# Recognizing a DUF2124 protein with a helical minibinder

A surface that mixes exposed hydrocarbon with charges and backbone amides poses a double problem: a binder must cover the nonpolar patches without leaving buried polar groups unpaired. Here that surface belongs to a DUF2124 domain-containing protein from Methanosarcinales.

Target sequence: MEVLKTSEGIGGQLTGFRELVKNSNSITFIGSPGFCTPFAELFAFVIRESGKEMAFIPSLKYENAKSLISTEDGIQLGDKTDPSADTVVLLGGLAMPKMGIDPADINEIITKLQQNSENKMIIGICFQSIFQEQEWDSYIDFDYIIDSDLTNSTIKL

Starting 75-residue binder: NPALESKLLAEHLTHLIIRKAEFVEEKLKEIREDESLSEEEKEEESSDFLEIASFVLMVLFMGRDEFTRNYLRQQ

The predicted pose of the binder on its target:
């Protein structure tokens, strides 16, 4: 495991994501419905002008995959779509214990999504190291994780 | 233009916050009206949902504040 870059703020997450996916032609986000959707919409927003195909799968429900589309109010979920993609992004809400999601079931979905792709990539985006804390990094072959945490300074004047 | 991108991100985050707040209200109503749940189950499900929803909203607000401040610093 190697730290490639450290950055600050939400902007740092977005810049890091844009760099990781610069060569991706299609991206499918997997996340908890309702909770993770805004993050998928946010990350899709920074690459909205790139021509990439983008989709969102709620949890384990491959059949409920929807496109991510540009509207006058930003990125939103569109119609049902085929979510096959070369890049799969896992959102950290999936790994929360209360969700009860088995990472092996996510692997099955990833395999299905990428079965016809030549350039496969798996990215995790999470807060507070949830994928590592829940040991998802032992079950899922992440290529990258963008992990966000709170850092504090106590300053004596 | 970094200032324009910050403004567009802040505006997009505002839309995300509004849609999320509306989703929260709709989900809580759905739980309250679910006759298949006991009152104890309704309370537990609402509490679990709000815990996660509050974290999501906090992050969206932090993002909007960050990009609004970035925009204002460029003025």
């Amino acid at each position: 495991m190697e730290v490639l870059k450290t950055s600050e703020g939400i902007g740092g997450q977005l810049t890091g994501f844009r760099e990781l996916v610069k060569n991706s032609n299609s991206i499918t986000f997997i996340g908890s419905p309702g909770f993770c959707t805004p993050f998928a919409e946010l990350f899709a927003f920074v690459i909205r002008e790139s021509g990439k195909e983008m989709a969102f799968i709620p949890s384990l429900k491959y059949e409920n995959a929807k496109s991510l589309i540009s509207t006058e109010d930003g990125i939103q979920l569109g119609d049902k779509t085929d979510p096959s993609a070369d890049t799969v992004v896992l959102l950290g809400g999936l790994a929360m214990p209360k969700m009860g999601i088995d990472p092996a079931d996510i692997n099955e979905i990833i395999t299905k999504l990428q079965q016809n792709s030549e350039n496969k990539m798996i990215i995790g985006i999470c807060f507070q190291s949830i994928f590592q804390e829940q040991e998802w990094d032992s079950y899922i072959d992440f290529d990258y994780i963008i992990d966000s945490d709170l850092t504090n300074s106590t300053i004596k004047l | 233009n970094p200032a324009l991108e910050s403004k567009l991100l802040a505006e997009h985050l505002t839309h995300l916050i509004i849609r999320k707040a509306e989703f929260v209200e709709e989900k809580l109503k759905e739980i309250r009206e679910d006759e298949s749940l006991s009152e104890e189950e309704k309370e537990e499900e609402s509490s679990d949902f709000l815990e996660i929803a509050s974290f999501v909203l906090m992050v969206l607000f932090m993002g909007r504040d960050e990009f609004t401040r970035n925009y204002l610093r460029q003025q």

The binder's first helix lies along target Glu41, Leu42 and Phe45, while its second meets target Phe35 and Phe39 and reaches the region of Ile10. Every structure, and every gain, loss or neutral effect reported here, is a computational estimate rather than a measurement. Each mutant carries binder substitutions and is compared with the reference, the best design up to that point.

## Mutant 1

Ser6→Asn + Met62→Arg + Asn70→Lys is computed to be favorable and becomes the reference. None of the original residues holds a steady contact. Arg62 now grazes target Leu150 and Asn152, and Lys70 brushes target Gly11, while binder Glu51 loses its salt bridge to target Lys98. These marginal contacts do not explain the gain.

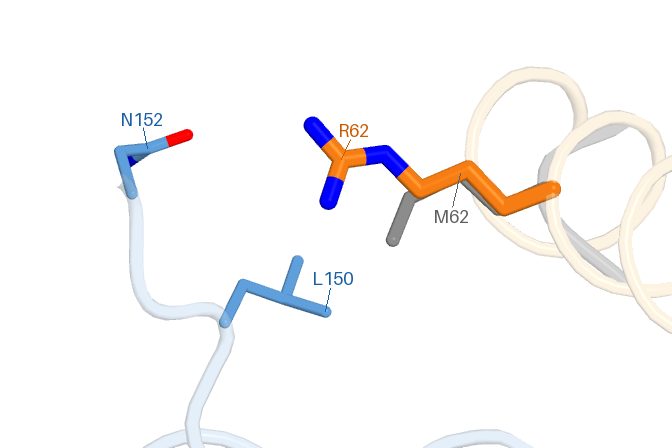
Met62→Arg beside target Leu150 and Asn152, with the old side chain gray, the new one orange and target residues blue. Dashes in these pictures mark polar contacts in a single prediction; the description keeps to bonds found in a majority of the models.

## Mutant 2

Leu9→Val + Phe23→Val + Gly63→Ile ranks worse. The shorter Val9 keeps target Phe45 but misses Leu14, and Val23 leaves target Gly34. Ile63 gains packing against target Ile10 and Leu42, but binder Glu66 and Phe67 lose Ile10, so the added bulk may simply displace existing contacts.

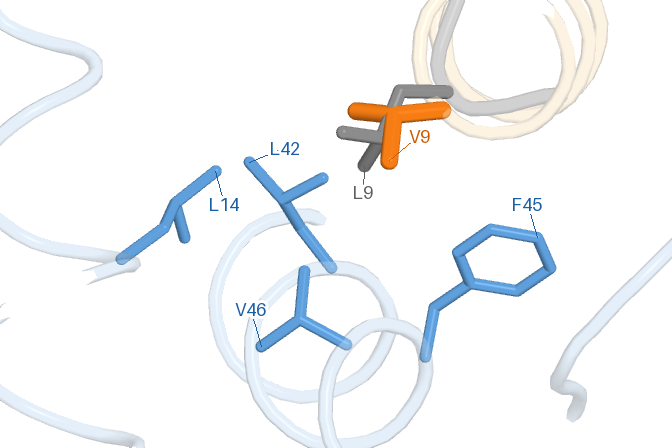
Leu9→Val with target Leu14, Leu42, Phe45 and Val46.

## Mutant 3

His12→Asn + Arg19→Thr + Phe55→Ile + Glu66→Leu is predicted to be very damaging, and no reliable complex emerges. In the reference, His12 and Arg19 hydrogen-bond to the backbone of target Ile75, Arg19 pairs with target Glu41, and Glu66 bonds to the backbone of target Ile10 and Gly11. Disturbing these anchors together is a plausible cause.

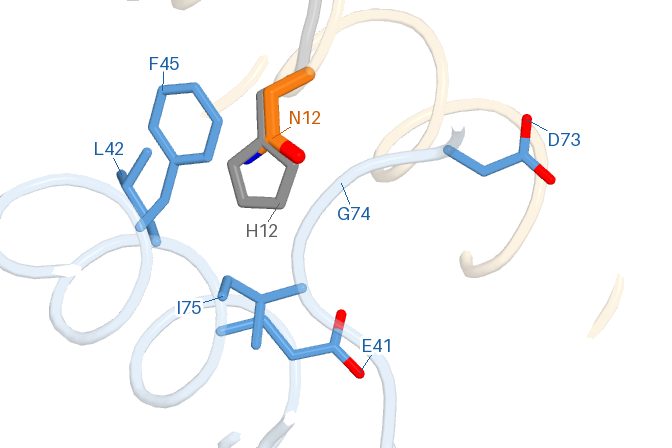
His12→Asn with target Glu41, Phe45, Gly74 and Ile75.

## Mutant 4

Leu9→Trp + Leu16→Lys + Ile52→Phe ranks far worse. Trp9 extends its packing to target Leu42 and Val46. Lys16 gives up target Leu42 for a salt bridge to Glu41 and a backbone bond to Ile75, while binder Arg19 and His12, respectively, lose those interactions. The lysine appears to compete for partners already engaged.

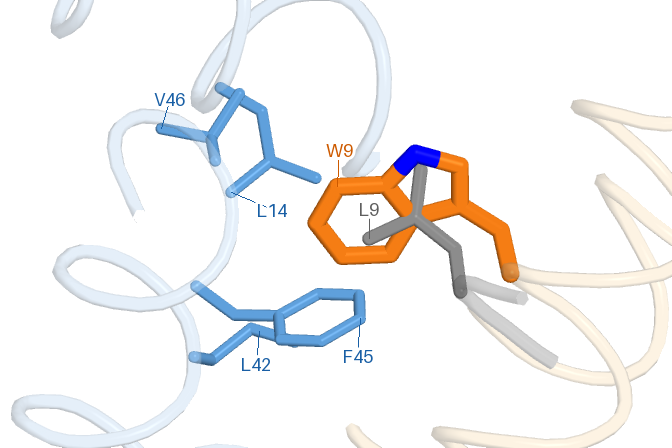
Leu9→Trp with target Leu14, Leu42, Phe45 and Val46.

## Mutant 5

Leu13→Pro + Leu16→Ile + Phe55→Tyr + Arg62→Phe is predicted to be severely harmful, and the binder's placement becomes uncertain. Both leucines had rested on target Leu42, and Phe55 on target Phe127 and Leu150. Proline, lacking an amide hydrogen, may disrupt the first helix, although its effect is not isolated.

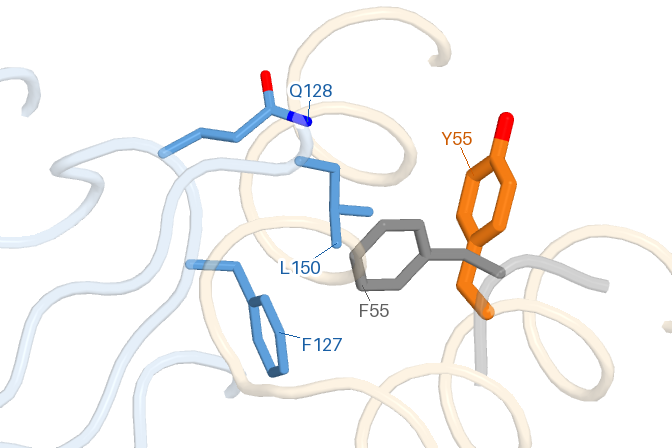
Phe55→Tyr near target Phe127, Gln128 and Leu150, with the mutant overlaid on the reference pose.

## Mutant 6

For Glu5→Gln + Leu9→Met + Leu16→Asn + Glu51→Ala, the computed effect is strongly unfavorable. The salt bridge from position 5 to target Arg48 becomes a hydrogen bond, Met9 misses target Leu14, and Asn16 only skims target Leu42. Binder His12 also loses its backbone bond to target Ile75. Polar and nonpolar contacts both seem to suffer.

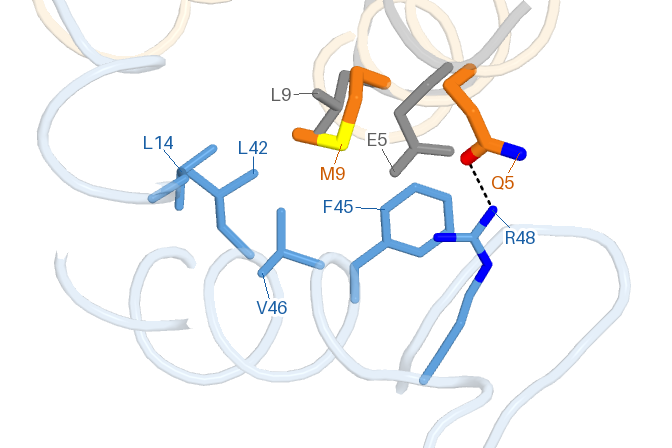
Leu9→Met and Glu5→Gln with target Leu14, Phe45 and Arg48.

## Mutant 7

Phe23→Asn + Asp48→Glu + Leu60→Met is predicted to be tolerated, ranking about level, and the reference stays. Met60 covers target Pro38 as leucine did, and either acid at 48 only brushes target Lys98. Asn23 lets go of target Gly34, suggesting that this edge contact is dispensable.

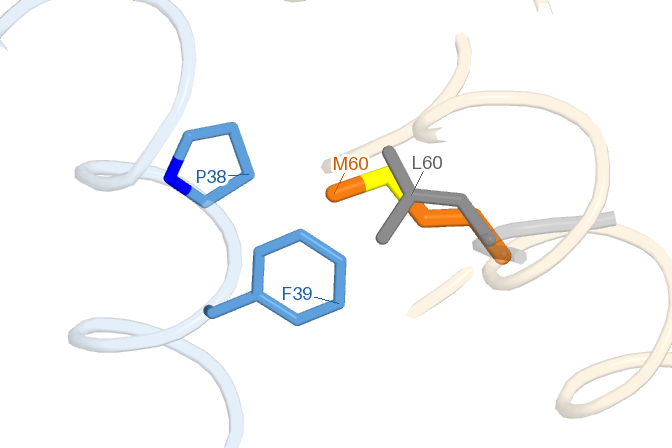
Leu60→Met beside target Pro38 and Phe39.

## Mutant 8

Lys20→His + Ser38→Gly + Phe49→Val is predicted to be advantageous and is carried forward as the reference. His20 preserves the hydrogen bond to the backbone of target Gly34 and adds packing on Phe35 and Pro38, a double role that suits a flat, polar ring. Val49 retains target Phe35, which binder Phe23 now reaches too, and Gly38 has no steady contact. The histidine is a plausible but unproven source of the gain.

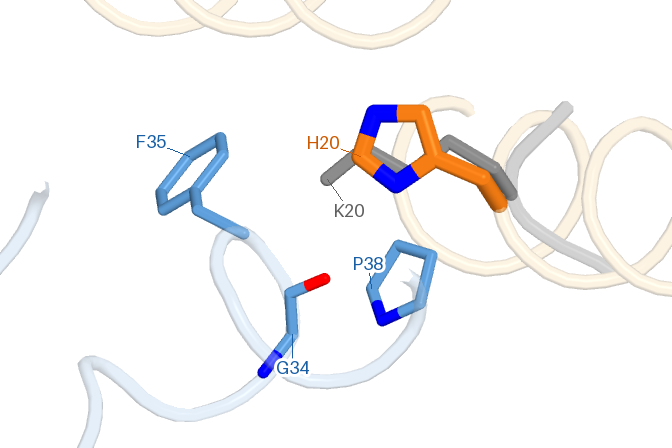
Lys20→His with target Gly34, Phe35 and Pro38.

## Mutant 9

Leu8→Val + Leu9→Val + Glu66→Pro ranks much worse, with no dependable binding geometry. Both leucines had covered target Phe45, and valine is shorter and less suited to a helix. Proline also removes the carboxylate that bonded to the backbone of target Ile10 and Gly11.

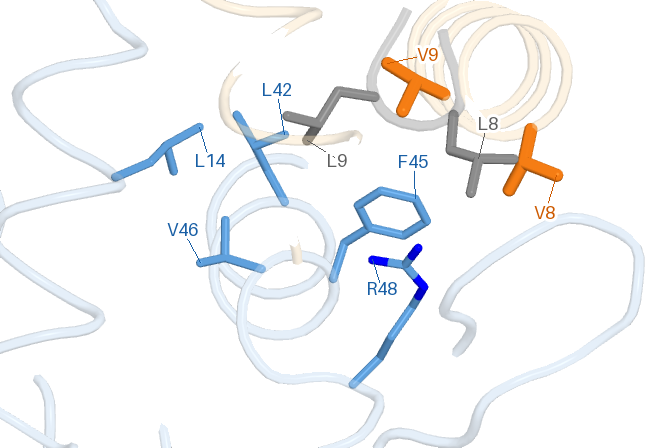
Leu9→Val and Leu8→Val near target Leu14, Leu42 and Phe45.

## Mutant 10

Asn1→Phe + Arg32→Glu + Thr68→Met + Lys70→Pro is computed to be highly unfavorable. Phe1 newly packs on target Gly11 and Leu14, and Pro70 loses a faint touch on Gly11. Positions 32 and 68 remain without steady contacts. So large a loss is not evident from the contacts, though proline could distort the second helix.

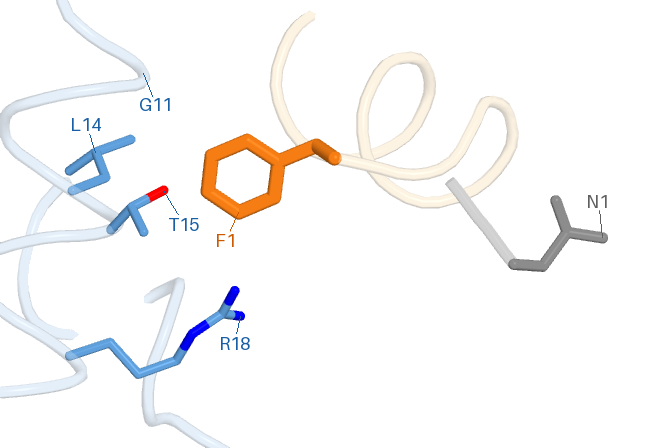
Asn1→Phe near target Gly11, Leu14, Thr15 and Arg18, with the old binder overlaid on the new pose.

## Mutant 11

The prediction for Val49→Leu + Glu66→Tyr + Lys70→Leu is harmful. Leu49 keeps target Phe35, but Tyr66 forfeits the backbone bonds to target Ile10 and Gly11, and binder Leu70 and Phe67 lose Gly11. Backbone amides near the start of a helix often favor a carboxylate, for which a phenol is probably a poor replacement.

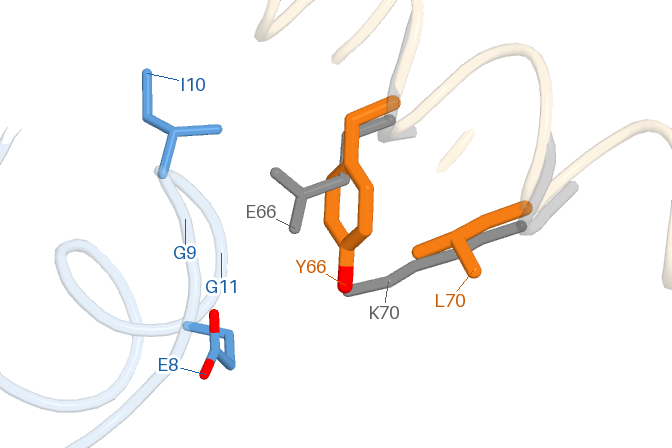
Glu66→Tyr and Lys70→Leu with target Gly9, Ile10 and Gly11.

## Mutant 12

Leu8→Val + His20→Arg + Leu60→Asn ranks far below the reference and cannot be placed with confidence. The original residues packed on target Phe45 (Leu8), Phe35 (His20) and Pro38 (His20 and Leu60). Unlike the tolerated methionine, Asn60 would offer a polar amide to a hydrocarbon ring, one possible cause among several.

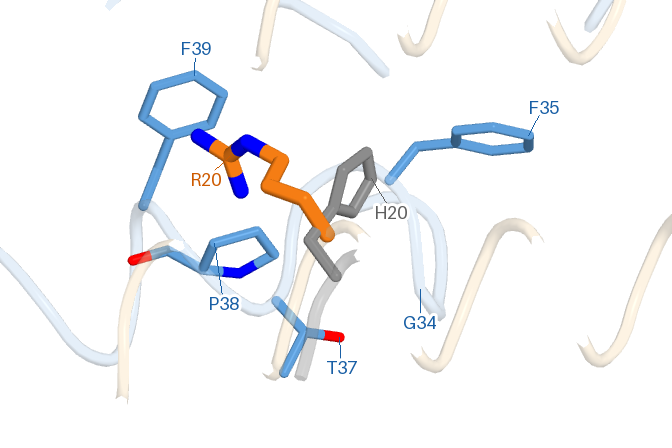
His20→Arg near target Gly34, Phe35 and Pro38, with the mutant overlaid on the reference pose.

## Mutant 13

Glu5→Arg + Leu9→Arg + Arg19→Met is predicted to be very harmful, leaving the complex poorly defined. On the reference geometry, Arg5 would face the like charge of target Arg48, Arg9 would bring charge to target Phe45, and Met19 could not pair with target Glu41.

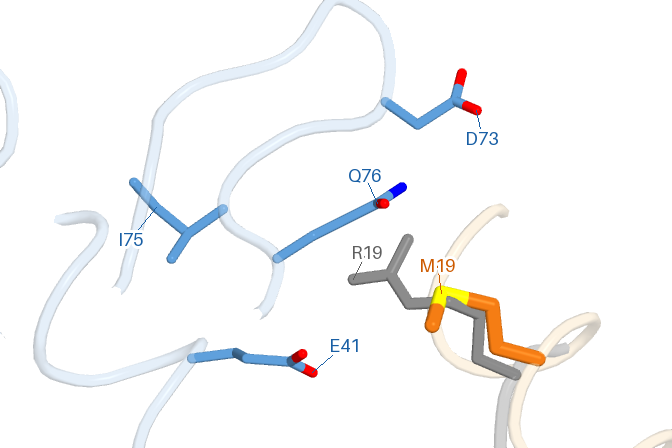
Arg19→Met near target Glu41, Asp73, Ile75 and Gln76, with the mutant overlaid on the reference pose.

## Mutant 14

Leu9→Met + Arg19→Leu + Phe23→Gln is computed to be strongly unfavorable. Met9 still covers target Phe45, while Gln23 barely reaches target Gly34. Leu19 loses the arginine's salt bridge to target Glu41 and its backbone bonds to Asp73 and Ile75. Binder His12 loses its Ile75 bond too, suggesting that these polar contacts support each other.

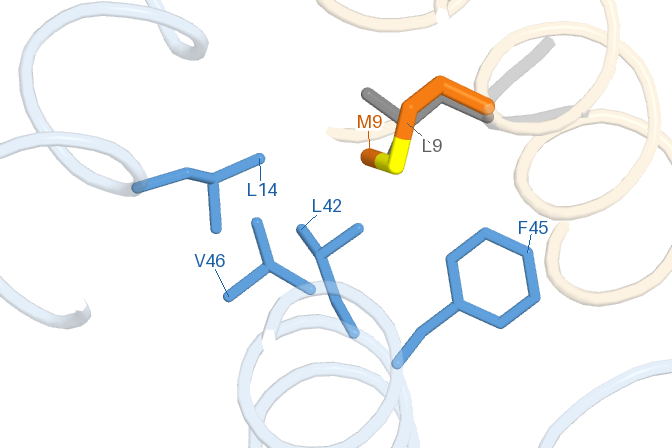
Leu9→Met with target Leu14, Leu42, Phe45 and Val46.

## Mutant 15

With His12→Trp + Arg19→Leu + Phe23→Tyr + Val56→Met, the binder ranks far worse. Tyr23 and Met56 keep their predecessors' partners. Trp12 adds packing on target Leu42 but moves its backbone bond from target Ile75 to Glu41, which Leu19 scarcely touches. The larger ring apparently cannot make up for the dismantled polar network.

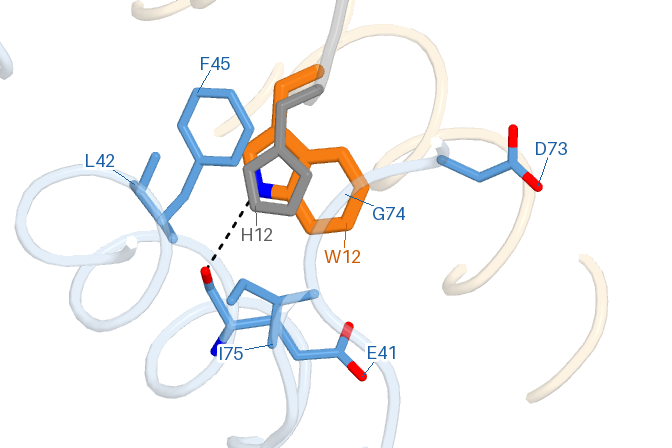
His12→Trp with target Glu41, Leu42, Phe45, Gly74 and Ile75.

## Mutant 16

Leu8→Lys + Leu9→Glu + Leu13→Lys + Ala53→Ser is predicted to be severely damaging, and no trustworthy pose is found. The leucines had shielded target Phe45 and Leu42, whereas Ala53 only grazed target Phe35. Burying charges against this nonpolar patch probably costs too much in lost hydration.

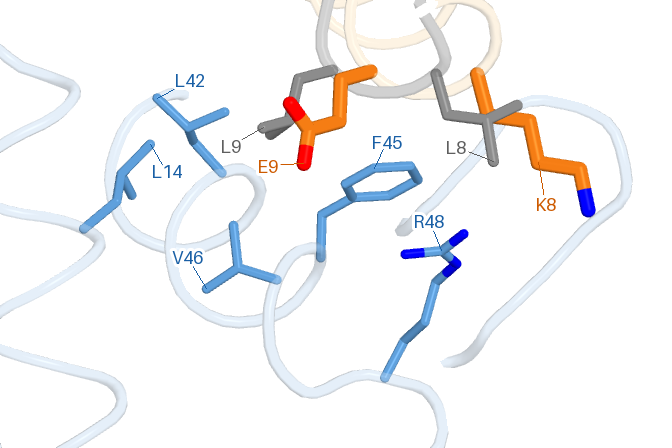
Leu9→Glu and Leu8→Lys near target Leu14, Leu42, Phe45 and Arg48.

## Mutant 17

Leu13→Phe + Ile18→Glu + Glu40→Ala + Ala53→Ser is predicted to be helpful and becomes the reference. Phe13 takes over the packing on target Leu42, which its broader ring may cover more fully, although binder Phe67 loses target Ile10. Ser53 still grazes target Phe35, and positions 18 and 40 have no steady contact. The contacts do not reveal which substitution matters.

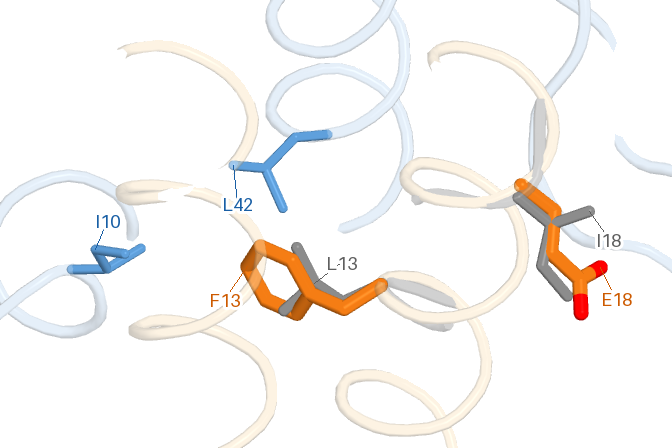
Leu13→Phe and Ile18→Glu, shown with target Ile10 and Leu42.

## Mutant 18

Leu8→Phe + Arg19→Thr + Met58→Gln + Val59→Ala ranks worse. Positions 8, 58 and 59 keep their partners, and binder Arg62 gains a backbone bond to target Thr151. Thr19, however, makes none of the arginine's contacts with target Glu41, Asp73, Ile75 and Gln76, the likeliest reason for the decline.

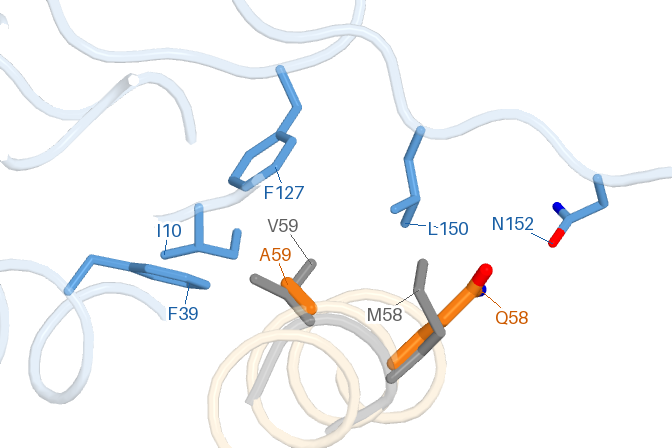
Val59→Ala and Met58→Gln with target Phe39, Phe127 and Leu150.

## Mutant 19

Leu9→Ala + Glu66→Trp + Phe67→Met is computed to be highly unfavorable. Ala9 hardly reaches target Phe45, and binder Leu8 loses it. Trp66 touches target Gly11 without the former hydrogen bonds, and Met67 only skims target Leu14. Both helices appear to loosen their hold.

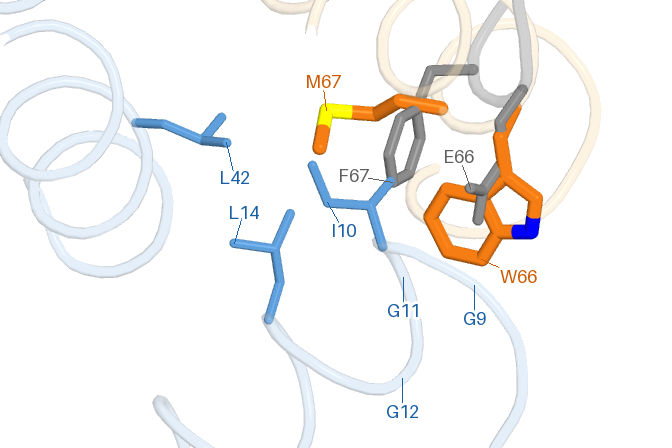
Glu66→Trp and Phe67→Met with target Gly9, Ile10, Gly11 and Leu14.

## What the target asks of a binder

The best design is mutant 17, which also carries the substitutions of mutants 1 and 8. It ranks far better than the start, and its interface is predicted with confidence.

Final sequence: NPALENKLLAEHFTHLIERHAEFVEEKLKEIREDESLGEAEKEEESSDVLEISSFVLMVLFRGRDEFTRKYLRQQ

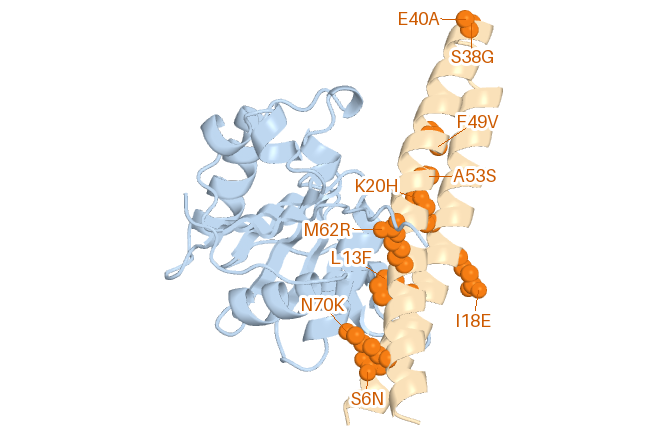
The final complex, with the target pale blue, the binder pale orange and side chains that differ from the start as orange spheres.

Because substitutions come in groups, preferences at single positions are inferences. The predictions favor a nonpolar face on the first helix: Leu8 and Leu9 on target Phe45, with Phe13 and Leu16 on target Leu42. On the second helix, Val49, Ile52, Phe55, Val56, Val59 and Leu60 cover target Phe35, Pro38, Phe39, Met96 and Phe127, while Phe67 meets target Leu14.

Around this core, they favor well-matched polar groups. Arg19 pairs with target Glu41 and joins His12 in bonding to the backbone of target Ile75. Glu66 engages the backbone of target Ile10 and Gly11, Glu5 pairs with target Arg48, and His20 both bonds and packs at target Gly34 and Phe35.

Every mutant that replaces Leu9, His12, Leu16, Arg19 or Glu66 ranks worse, whereas positions 23, 48 and 60 allow some variation. The predictions argue against charge on the nonpolar face, proline within the helices, and bulk gained at the expense of backbone hydrogen bonds.